Interviewer: The target is a DUF6508 domain-containing protein from Pseudomonas, possibly a single domain of it: MTLRPAVTSAMVSVILQYKPDIKALKEKGAQSAEWQESLDRLLYVLYGTGFITSFDWREAYKDIETQTLLPRYINKASLSEVRRLFIYHVRMDRFCTGHLEYIASSGVLDCLLDRLAKLKPV

The starting design is a 90-residue minibinder: DDDDDDDDDDEKDFKIMFKFLEKAFNKMEKLVDRDDDKKLEKFYKSVMKKLDKHPNPKRAKRYKRRVKRHYNFMMRLAKLMRKEKKKKKQ

Co-folded model of the target and the binder:
């Protein structure tokens, strides 16, 4: 099922503006307050562009939850799948305190942003 | 033994509360889109009041913490959205 709104080059470009900030914070071993500030800005554009949208994220990943964290799974993901993975982790964070900070500090978010950059529509 | 039913009731409670929390979070997001902080705060308070009725105080506290966290994020998001609109008018 195709998610609305469709992913555009402009949408991806806005999101990717935050890629260096996320990488820098991971490399320095940033504290939770620094993560919160940077992640709030990223989340603002994810929500504001409509990249985060409605779909049955729990059902979609119920049998492959561990794969959502694996670079080899993420590195093969289509643009549609990368979007679904972003939605999954953002939605999971609503239920699991510190989840989004964990995927940012562990390098999973870098992996998602790198893959998104590779798949940016022309 | 009655204690064996506690684990099964825990799973049923989580399924119900997950649906409740998901709906609450989604409505908060819609209220941010409407730029109506008063309705958002009112809705947040109504959710917290319903959670106060949950029979398990430990779980109620945990659920309330998650709702409060999302509400605080929604308020920060609303402020960022207003700031960005002001920048576009300049």
């Amino acid at each position: 099922m195709t998610l609305r709104p469709a992913v555009t080059s402009a949408m991806v470009s806005v999101i990717l503006q935050y890629k260096p900030d996320i990488k820098a914070l991971k490399e320095k071993g940033a504290q939770s307050a620094e993560w919160q500030e940077s992640l709030d800005r990223l989340l603002y554009v994810l929500y504001g562009t409509g990249f985060i949208t409605s779909f049955d994220w729990r059902e979609a990943y119920k049998d492959i939850e561990t794969q959502t964290l694996l670079p080899r799974y993420i590195n093969k993901a289509s643009l549609s799948e990368v979007r679904r993975l972003f939605i999954y982790h953002v939605r999971m964070d609503r239920f699991c305190t510190g989840h989004l900070e964990y995927i940012a500090s562990s390098g999973v978010l870098d992996c998602l942003l790198d893959r998104l950059a590779k798949l940016k529509p022309v | 033994d009655d204690d064996d039913d506690d684990d099964d009731d825990d799973e049923k409670d989580f399924k119900i509360m997950f649906k409740f929390l998901e709906k609450a979070f989604n409505k908060m997001e819609k209220l941010v889109d409407r730029d109506d902080d008063k309705k958002l705060e009112k809705f947040y308070k109504s959710v917290m009041k319903k959670l106060d009725k949950h029979p398990n105080p430990k779980r109620a506290k945990r659920y309330k913490r998650r709702v409060k966290r999302h509400y605080n994020f929604m308020m920060r998001l609303a402020k960022l959205m207003r700031k960005e609109k002001k920048k576009k008018k300049q």

What is the site like?

Designer: It is mostly helical, with some loop. It includes the target's aromatic Tyr44, Tyr47, Trp57 and Phe95, acidic Asp40 and Asp93, and basic Arg58, Arg91 and Arg94. Every structure and outcome here is a computational prediction, and none comes from an assay. The starting design, our initial baseline, has no reliably predicted position on the target.

Interviewer: How does the binder fare with p.Glu22Leu in helix 1, plus p.Arg76Leu and p.Leu77Met in helix 3?

Designer: That mutant comes out behind in the prediction. Two charges give way to hydrophobic side chains, but neither version docks convincingly, so contacts cannot explain the difference.

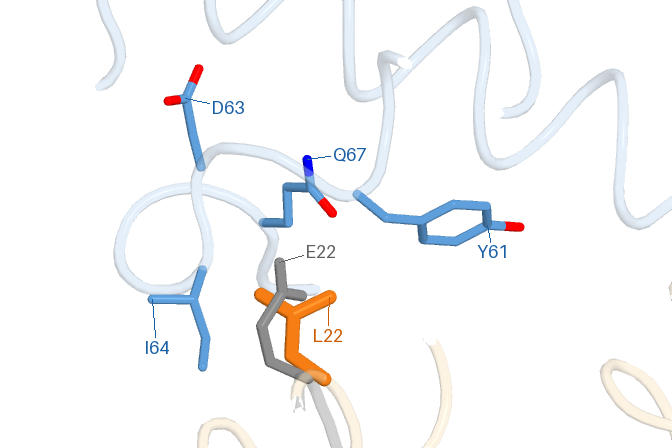
The p.Glu22Leu edit near target Tyr61, Asp63, Ile64 and Gln67, with the old binder overlaid on the new pose, the old side chain gray, the new one orange and target residues blue. Dashes in these pictures mark polar contacts in a single prediction; the discussion ignores those that don't recur across predictions.

Interviewer: What about p.Glu22Trp, p.Arg66Lys and p.Phe73Leu?

Designer: The combination is computed to be unfavorable. It adds a large ring to helix 1 and removes one from helix 3, and the binder's placement remains uncertain.

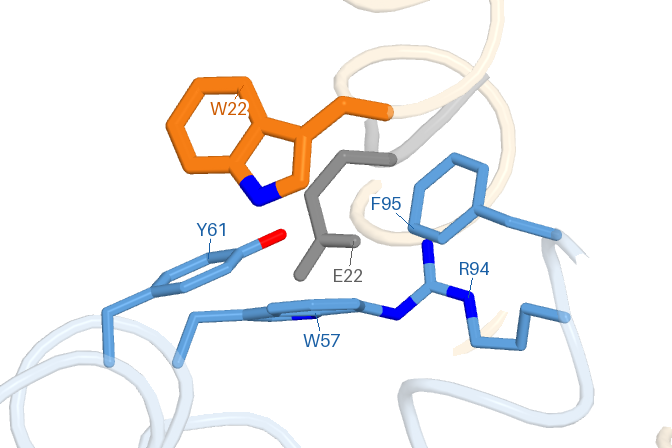
The p.Glu22Trp edit with target Trp57, Tyr61, Arg94 and Phe95.

Interviewer: And p.Leu21Lys, p.Glu22Gln and p.Arg69Val?

Designer: The modelled interaction gets weaker. Helix 1 becomes more positive and helix 3 loses an arginine, again with no dependable pose to interpret.

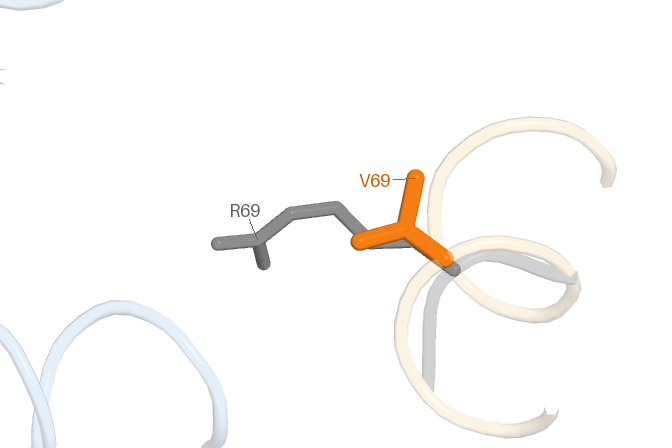
The p.Arg69Val edit, old binder overlaid on the new pose, with no target residue near enough to draw.

Interviewer: Suppose p.Glu22Gln is paired with p.Arg76Phe.

Designer: The pair falls behind in the prediction, still without a settled pose. Every mutant so far removes the binder's Glu22, but always alongside other edits, so its role is unresolved.

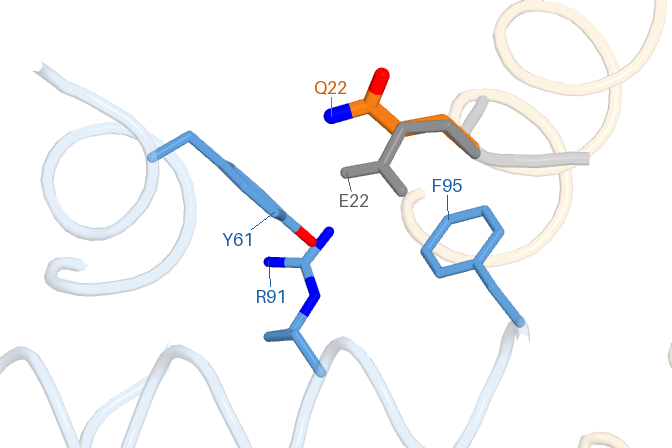
The p.Glu22Gln edit near target Tyr61, Arg91 and Phe95, old binder overlaid on the new pose.

Interviewer: What do p.Asn26Asp and p.Asp33Met, both in helix 1, do?

Designer: The modelled interaction gets far stronger, and a confident pose appears. The binder's Asp26 forms salt bridges with the target's Arg91 and Arg94, while its Met33 lies against the target's Tyr44 and Tyr47. The likely logic is that negative charge now faces arginines and a flexible hydrophobic chain faces aromatic rings, though the two contributions cannot be separated. This mutant becomes the baseline.

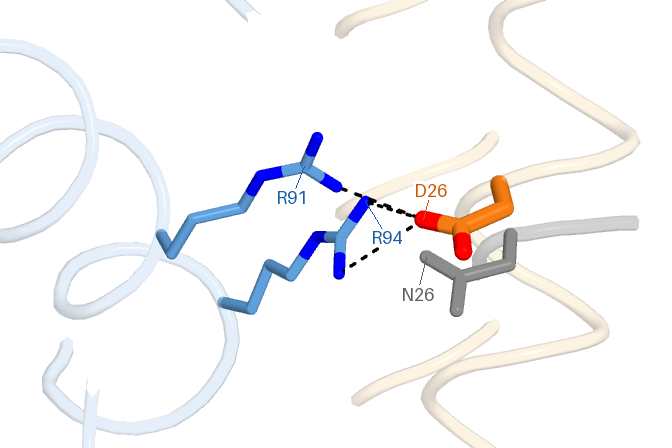
The p.Asn26Asp edit with target Arg91 and Arg94.

Interviewer: From there, what happens with p.Phe25Tyr, p.Glu29Val and p.Glu84Lys?

Designer: They are computed to be strongly unfavorable, and the pose is no longer reliable. In the baseline, binder Phe25 rests on target Arg94 and Phe95. Binder Glu29 pairs with target Arg91 and Arg94 and hydrogen-bonds to Tyr47, while binder Glu84, in helix 3, pairs with target Arg41. Losing both acids plausibly hurts, but the added tyrosine hydroxyl could too.

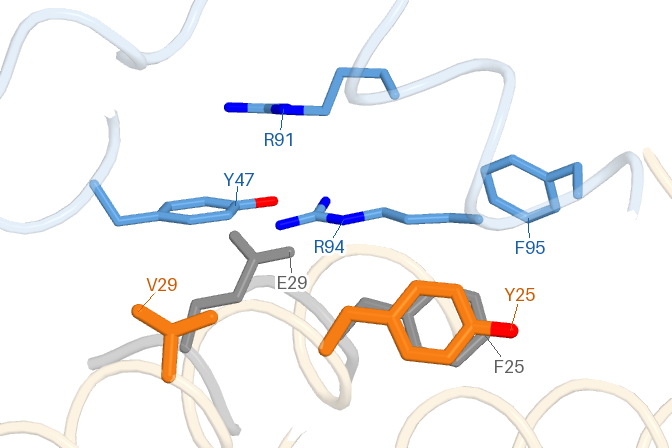
The p.Glu29Val and p.Phe25Tyr edits with target Tyr47, Arg91, Arg94 and Phe95.

Interviewer: How about p.Phe18Met with p.Met81Arg?

Designer: The prediction is essentially level, so the baseline stays. Binder Phe18, in helix 1, touches target Trp57, Arg58 and Phe95, and methionine keeps only Phe95. Position 81 leans on target Tyr44 with either side chain. Binder Glu22 trades its hydrogen bond to target Trp57 for a salt bridge with Arg58, which may offset the lost packing.

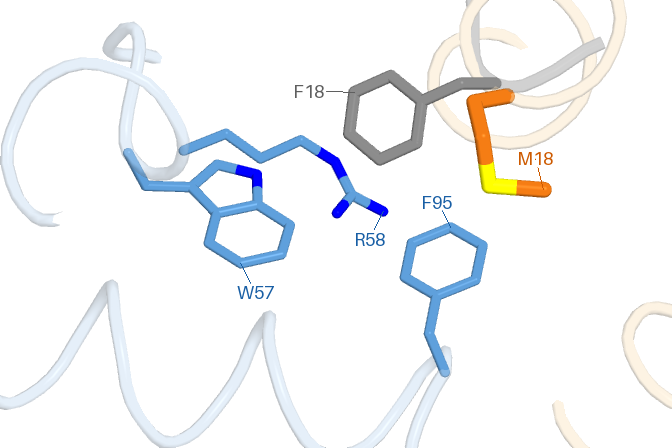
The p.Phe18Met edit with target Trp57, Arg58 and Phe95.

Interviewer: And p.Arg76Tyr with p.Met81Phe, both in helix 3?

Designer: This mutant comes out far behind in the prediction, with no trustworthy docking. Binder Arg76 normally lies along target Gln36 and Asp40 and forms a salt bridge with the latter, which tyrosine cannot do. A rigid ring at 81 might also fit against target Tyr44 less easily than flexible methionine or arginine.

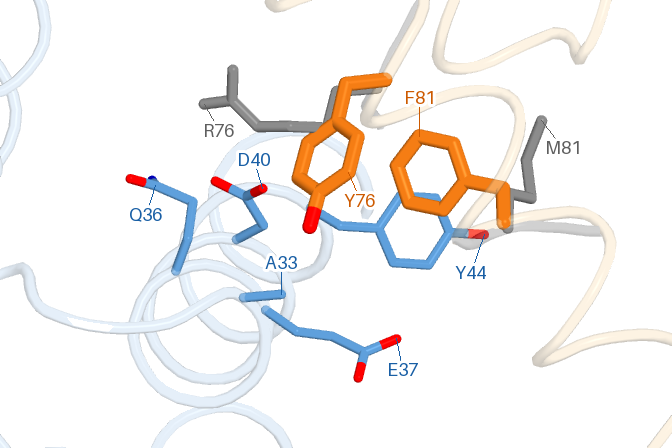
The p.Arg76Tyr and p.Met81Phe edits, overlaid on the earlier design's pose, with target Gln36, Glu37, Asp40 and Tyr44.

Interviewer: What comes of p.Asp26Asn, p.Met33Asp and p.Leu80Ala?

Designer: The modelled interaction gets much weaker. The first two edits restore starting residues: Asn26 keeps just a hydrogen bond to target Arg94, and Asp33 finds no lasting partner. Binder Leu80 covers target Glu37, Asp40 and Arg41, whereas alanine only grazes Tyr44. Binder His70 gains contact with target Arg94, but binder Lys83 and Glu84 lose their salt bridges, and Leu77 leaves target Asp40. The damage appears spread over both helices.

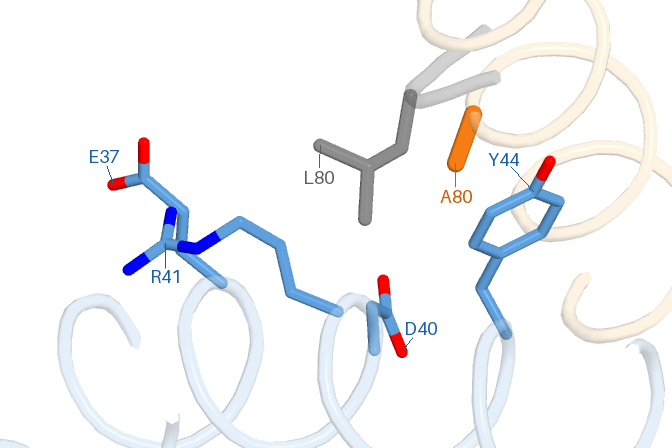
The p.Leu80Ala edit with target Glu37, Asp40, Arg41 and Tyr44.

Interviewer: What if the edits are p.Phe18Leu and p.Phe73Leu?

Designer: The modelled interaction hardly changes, and neither is kept. Leu18 holds on to target Arg58 and Phe95 but not Trp57. Leu73 meets target Leu43 as phenylalanine does, joined by binder Leu77. Binder Glu22 again bridges to target Arg58, and Asp26 loses target Arg91. Both edited positions seem to tolerate a smaller hydrophobic side chain.

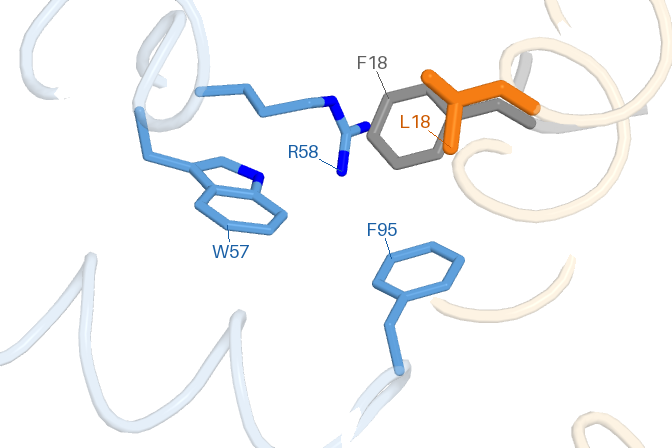
The p.Phe18Leu edit with target Trp57, Arg58 and Phe95.

Interviewer: Take p.Arg66Leu, p.His70Asn and p.Leu80His, all in helix 3.

Designer: Together they are computed to be favorable, and they enter the baseline. Leu66 keeps arginine's contact with target Phe95 but drops its hydrogen bond to Thr97. Where His70 only brushes target Tyr47 and Arg94, Asn70 sits against Arg94 and hydrogen-bonds to its backbone. His80 leaves leucine's partners for target Tyr44.

Elsewhere, binder Arg69 also gains a bond to the target's Arg94 backbone, and binder Phe73 reaches target Asp40. The binder gives up its Asp26 bridge to Arg91, its Glu29 hydrogen bond to Tyr47 and its Met33 contact with Tyr44. The new backbone bonds may outweigh those losses, but no edit can be credited alone.

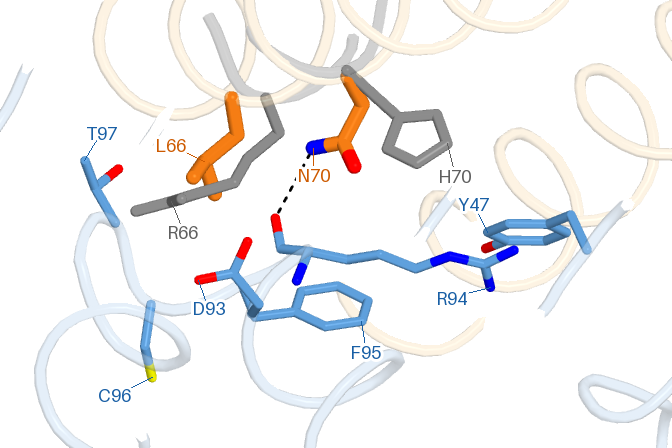
The p.Arg66Leu and p.His70Asn edits with target Tyr47, Arg94, Phe95 and Thr97.

Interviewer: On that baseline, how do p.Phe18Ile, p.Glu29Asn and p.Met33Ala fare?

Designer: They come out well behind in the prediction, and the binder shifts. Ile18 retains only target Phe95. Asn29 replaces glutamate's salt bridges and Tyr47 packing with a hydrogen bond to target Arg94. Ala33 no longer holds target Tyr47, and binder Phe73 slips off target Asp40. Since methionine at 18 loses the same contacts in a mutant that stays level, I suspect positions 29 and 33 more.

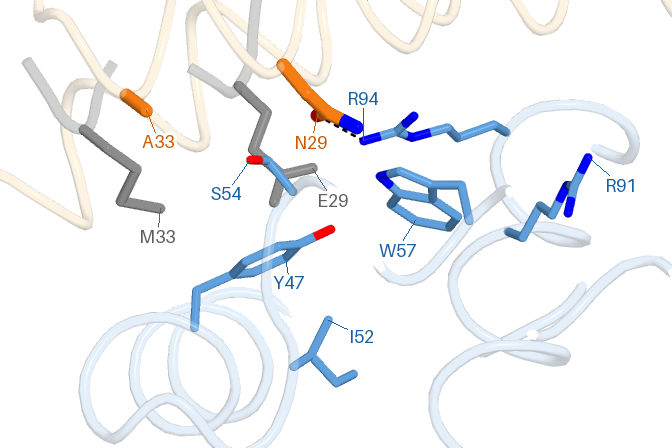
The p.Glu29Asn and p.Met33Ala edits with target Tyr47, Arg91 and Arg94.

Interviewer: What about p.Glu22Asp, p.Met74Tyr and p.Lys85Arg?

Designer: The set is computed to be roughly neutral and is not carried forward. Asp22 preserves glutamate's hydrogen bond and packing with target Trp57, adding Phe95 contact and a salt bridge to Arg94. In helix 3, Tyr74 hydrogen-bonds to that arginine, which methionine scarcely reaches, and position 85 has no consistent partner either way. Binder Glu29 regains its bond to target Tyr47. These extra contacts leave the lack of gain unexplained.

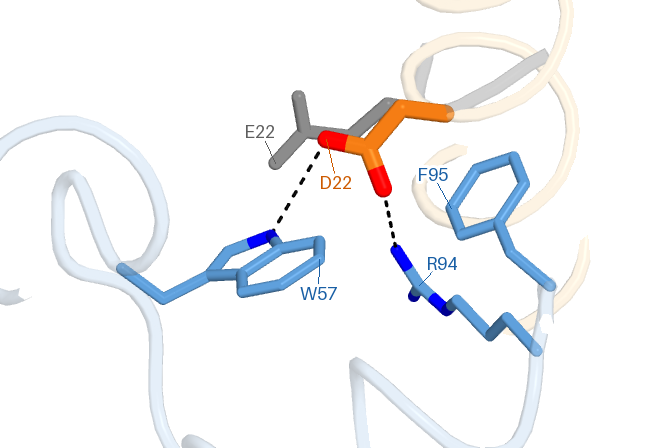
The p.Glu22Asp edit with target Trp57, Arg94 and Phe95.

Interviewer: And p.Glu29Lys with p.Leu66Met?

Designer: The modelled interaction weakens sharply, and the pose becomes uncertain. Lysine puts positive charge where binder Glu29 pairs with target Arg91 and Arg94. Methionine could plausibly cover target Phe95 as leucine and arginine do, so charge reversal is the likelier cause. Valine, asparagine and lysine at 29 all accompany large predicted losses, though none appears alone.

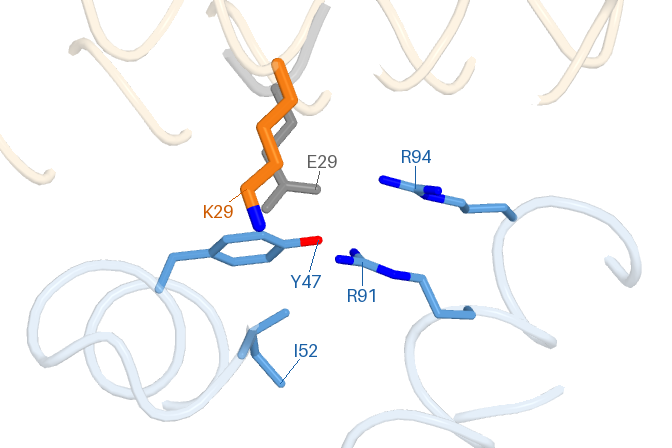
The p.Glu29Lys edit, overlaid on the earlier design's pose, with target Tyr47, Arg91 and Arg94.

Interviewer: What follows from p.Arg69Lys, p.Arg76Ala and p.Leu77Ala?

Designer: That mutant is computed to be highly unfavorable and lacks a credible pose. Binder Arg69 forms a salt bridge with target Asp93 and hydrogen-bonds to Thr97 and the backbone of Asp93 and Arg94. Lysine keeps the charge but lacks the broad guanidinium group suited to such a network. The alanines remove Arg76's bridge to target Asp40 and Leu77's packing against target Tyr44 and Tyr47. Any of these losses could matter.

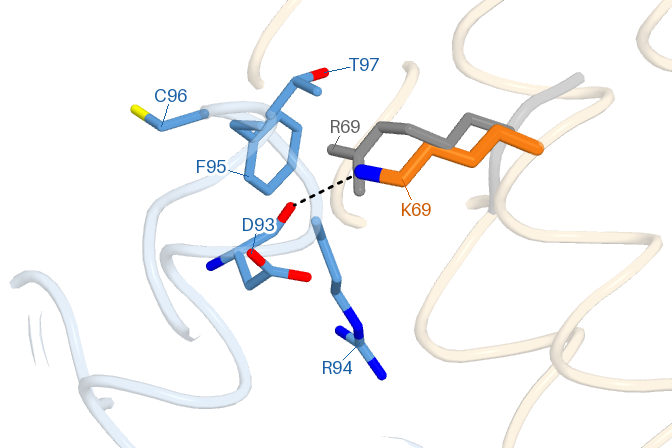
The p.Arg69Lys edit with target Asp93, Arg94, Phe95 and Thr97.

Interviewer: How do p.Asp13Glu, p.Glu22Asp and p.Met74Tyr compare?

Designer: They come out about even with the baseline in the prediction, so it stands. Position 13, in helix 1, stays clear of steady contact with either acid. Asp22 and Tyr74 repeat their added bonds to target Arg94, again without benefit. Perhaps that arginine is already well supplied with partners.

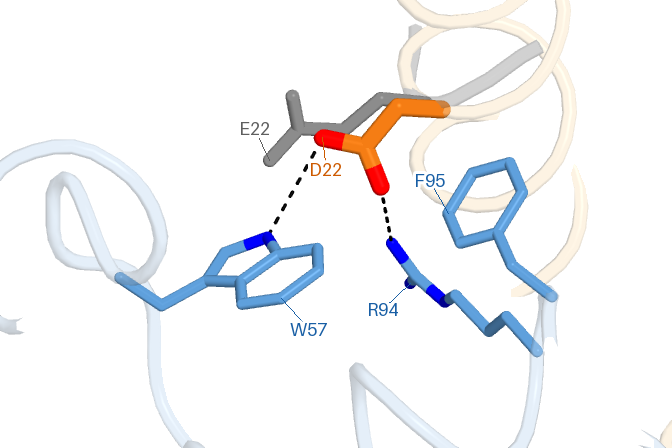
The p.Glu22Asp edit beside target Trp57, Arg94 and Phe95.

Interviewer: Which design is best overall?

Designer: The one carrying p.Asn26Asp, p.Asp33Met, p.Arg66Leu, p.His70Asn and p.Leu80His. It comes out far ahead of the start in the prediction, with a confidently modelled interface.

Its sequence is: DDDDDDDDDDEKDFKIMFKFLEKAFDKMEKLVMRDDDKKLEKFYKSVMKKLDKHPNPKRAKRYKRLVKRNYNFMMRLAKHMRKEKKKKKQ

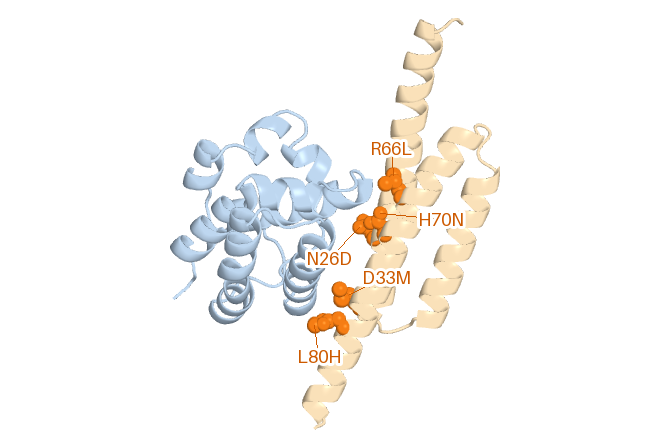
The whole final complex, with the target pale blue, the binder pale orange and side chains that differ from the start as orange spheres.

Interviewer: So what does this target want from a binder?

Designer: On helix 1, the predictions favor acids at binder positions 26 and 29, facing the target's Arg91 and Arg94, and a hydrophobic chain such as Met33 against its Tyr47. Binder Phe18, Leu21 and Phe25 gather around target Phe95, and either acid at 22 can bond to target Trp57.

On helix 3, they favor Leu66 against target Phe95, Arg69 and Asn70 bonding to the backbone around target Arg94, and Arg76 paired with target Asp40. Binder Phe73, Leu77 and His80 cover the patch formed by target Leu43, Tyr44 and Tyr47.

Smaller hydrophobic residues look tolerable at 18 and 73, while extra partners for target Arg94 bring no predicted gain. With the caveat that the edits come in groups, the predictions argue against neutralizing or reversing the charge at 29, removing the arginines at 69 and 76, putting aspartate at 33, or trimming 33, 77 or 80 to alanine.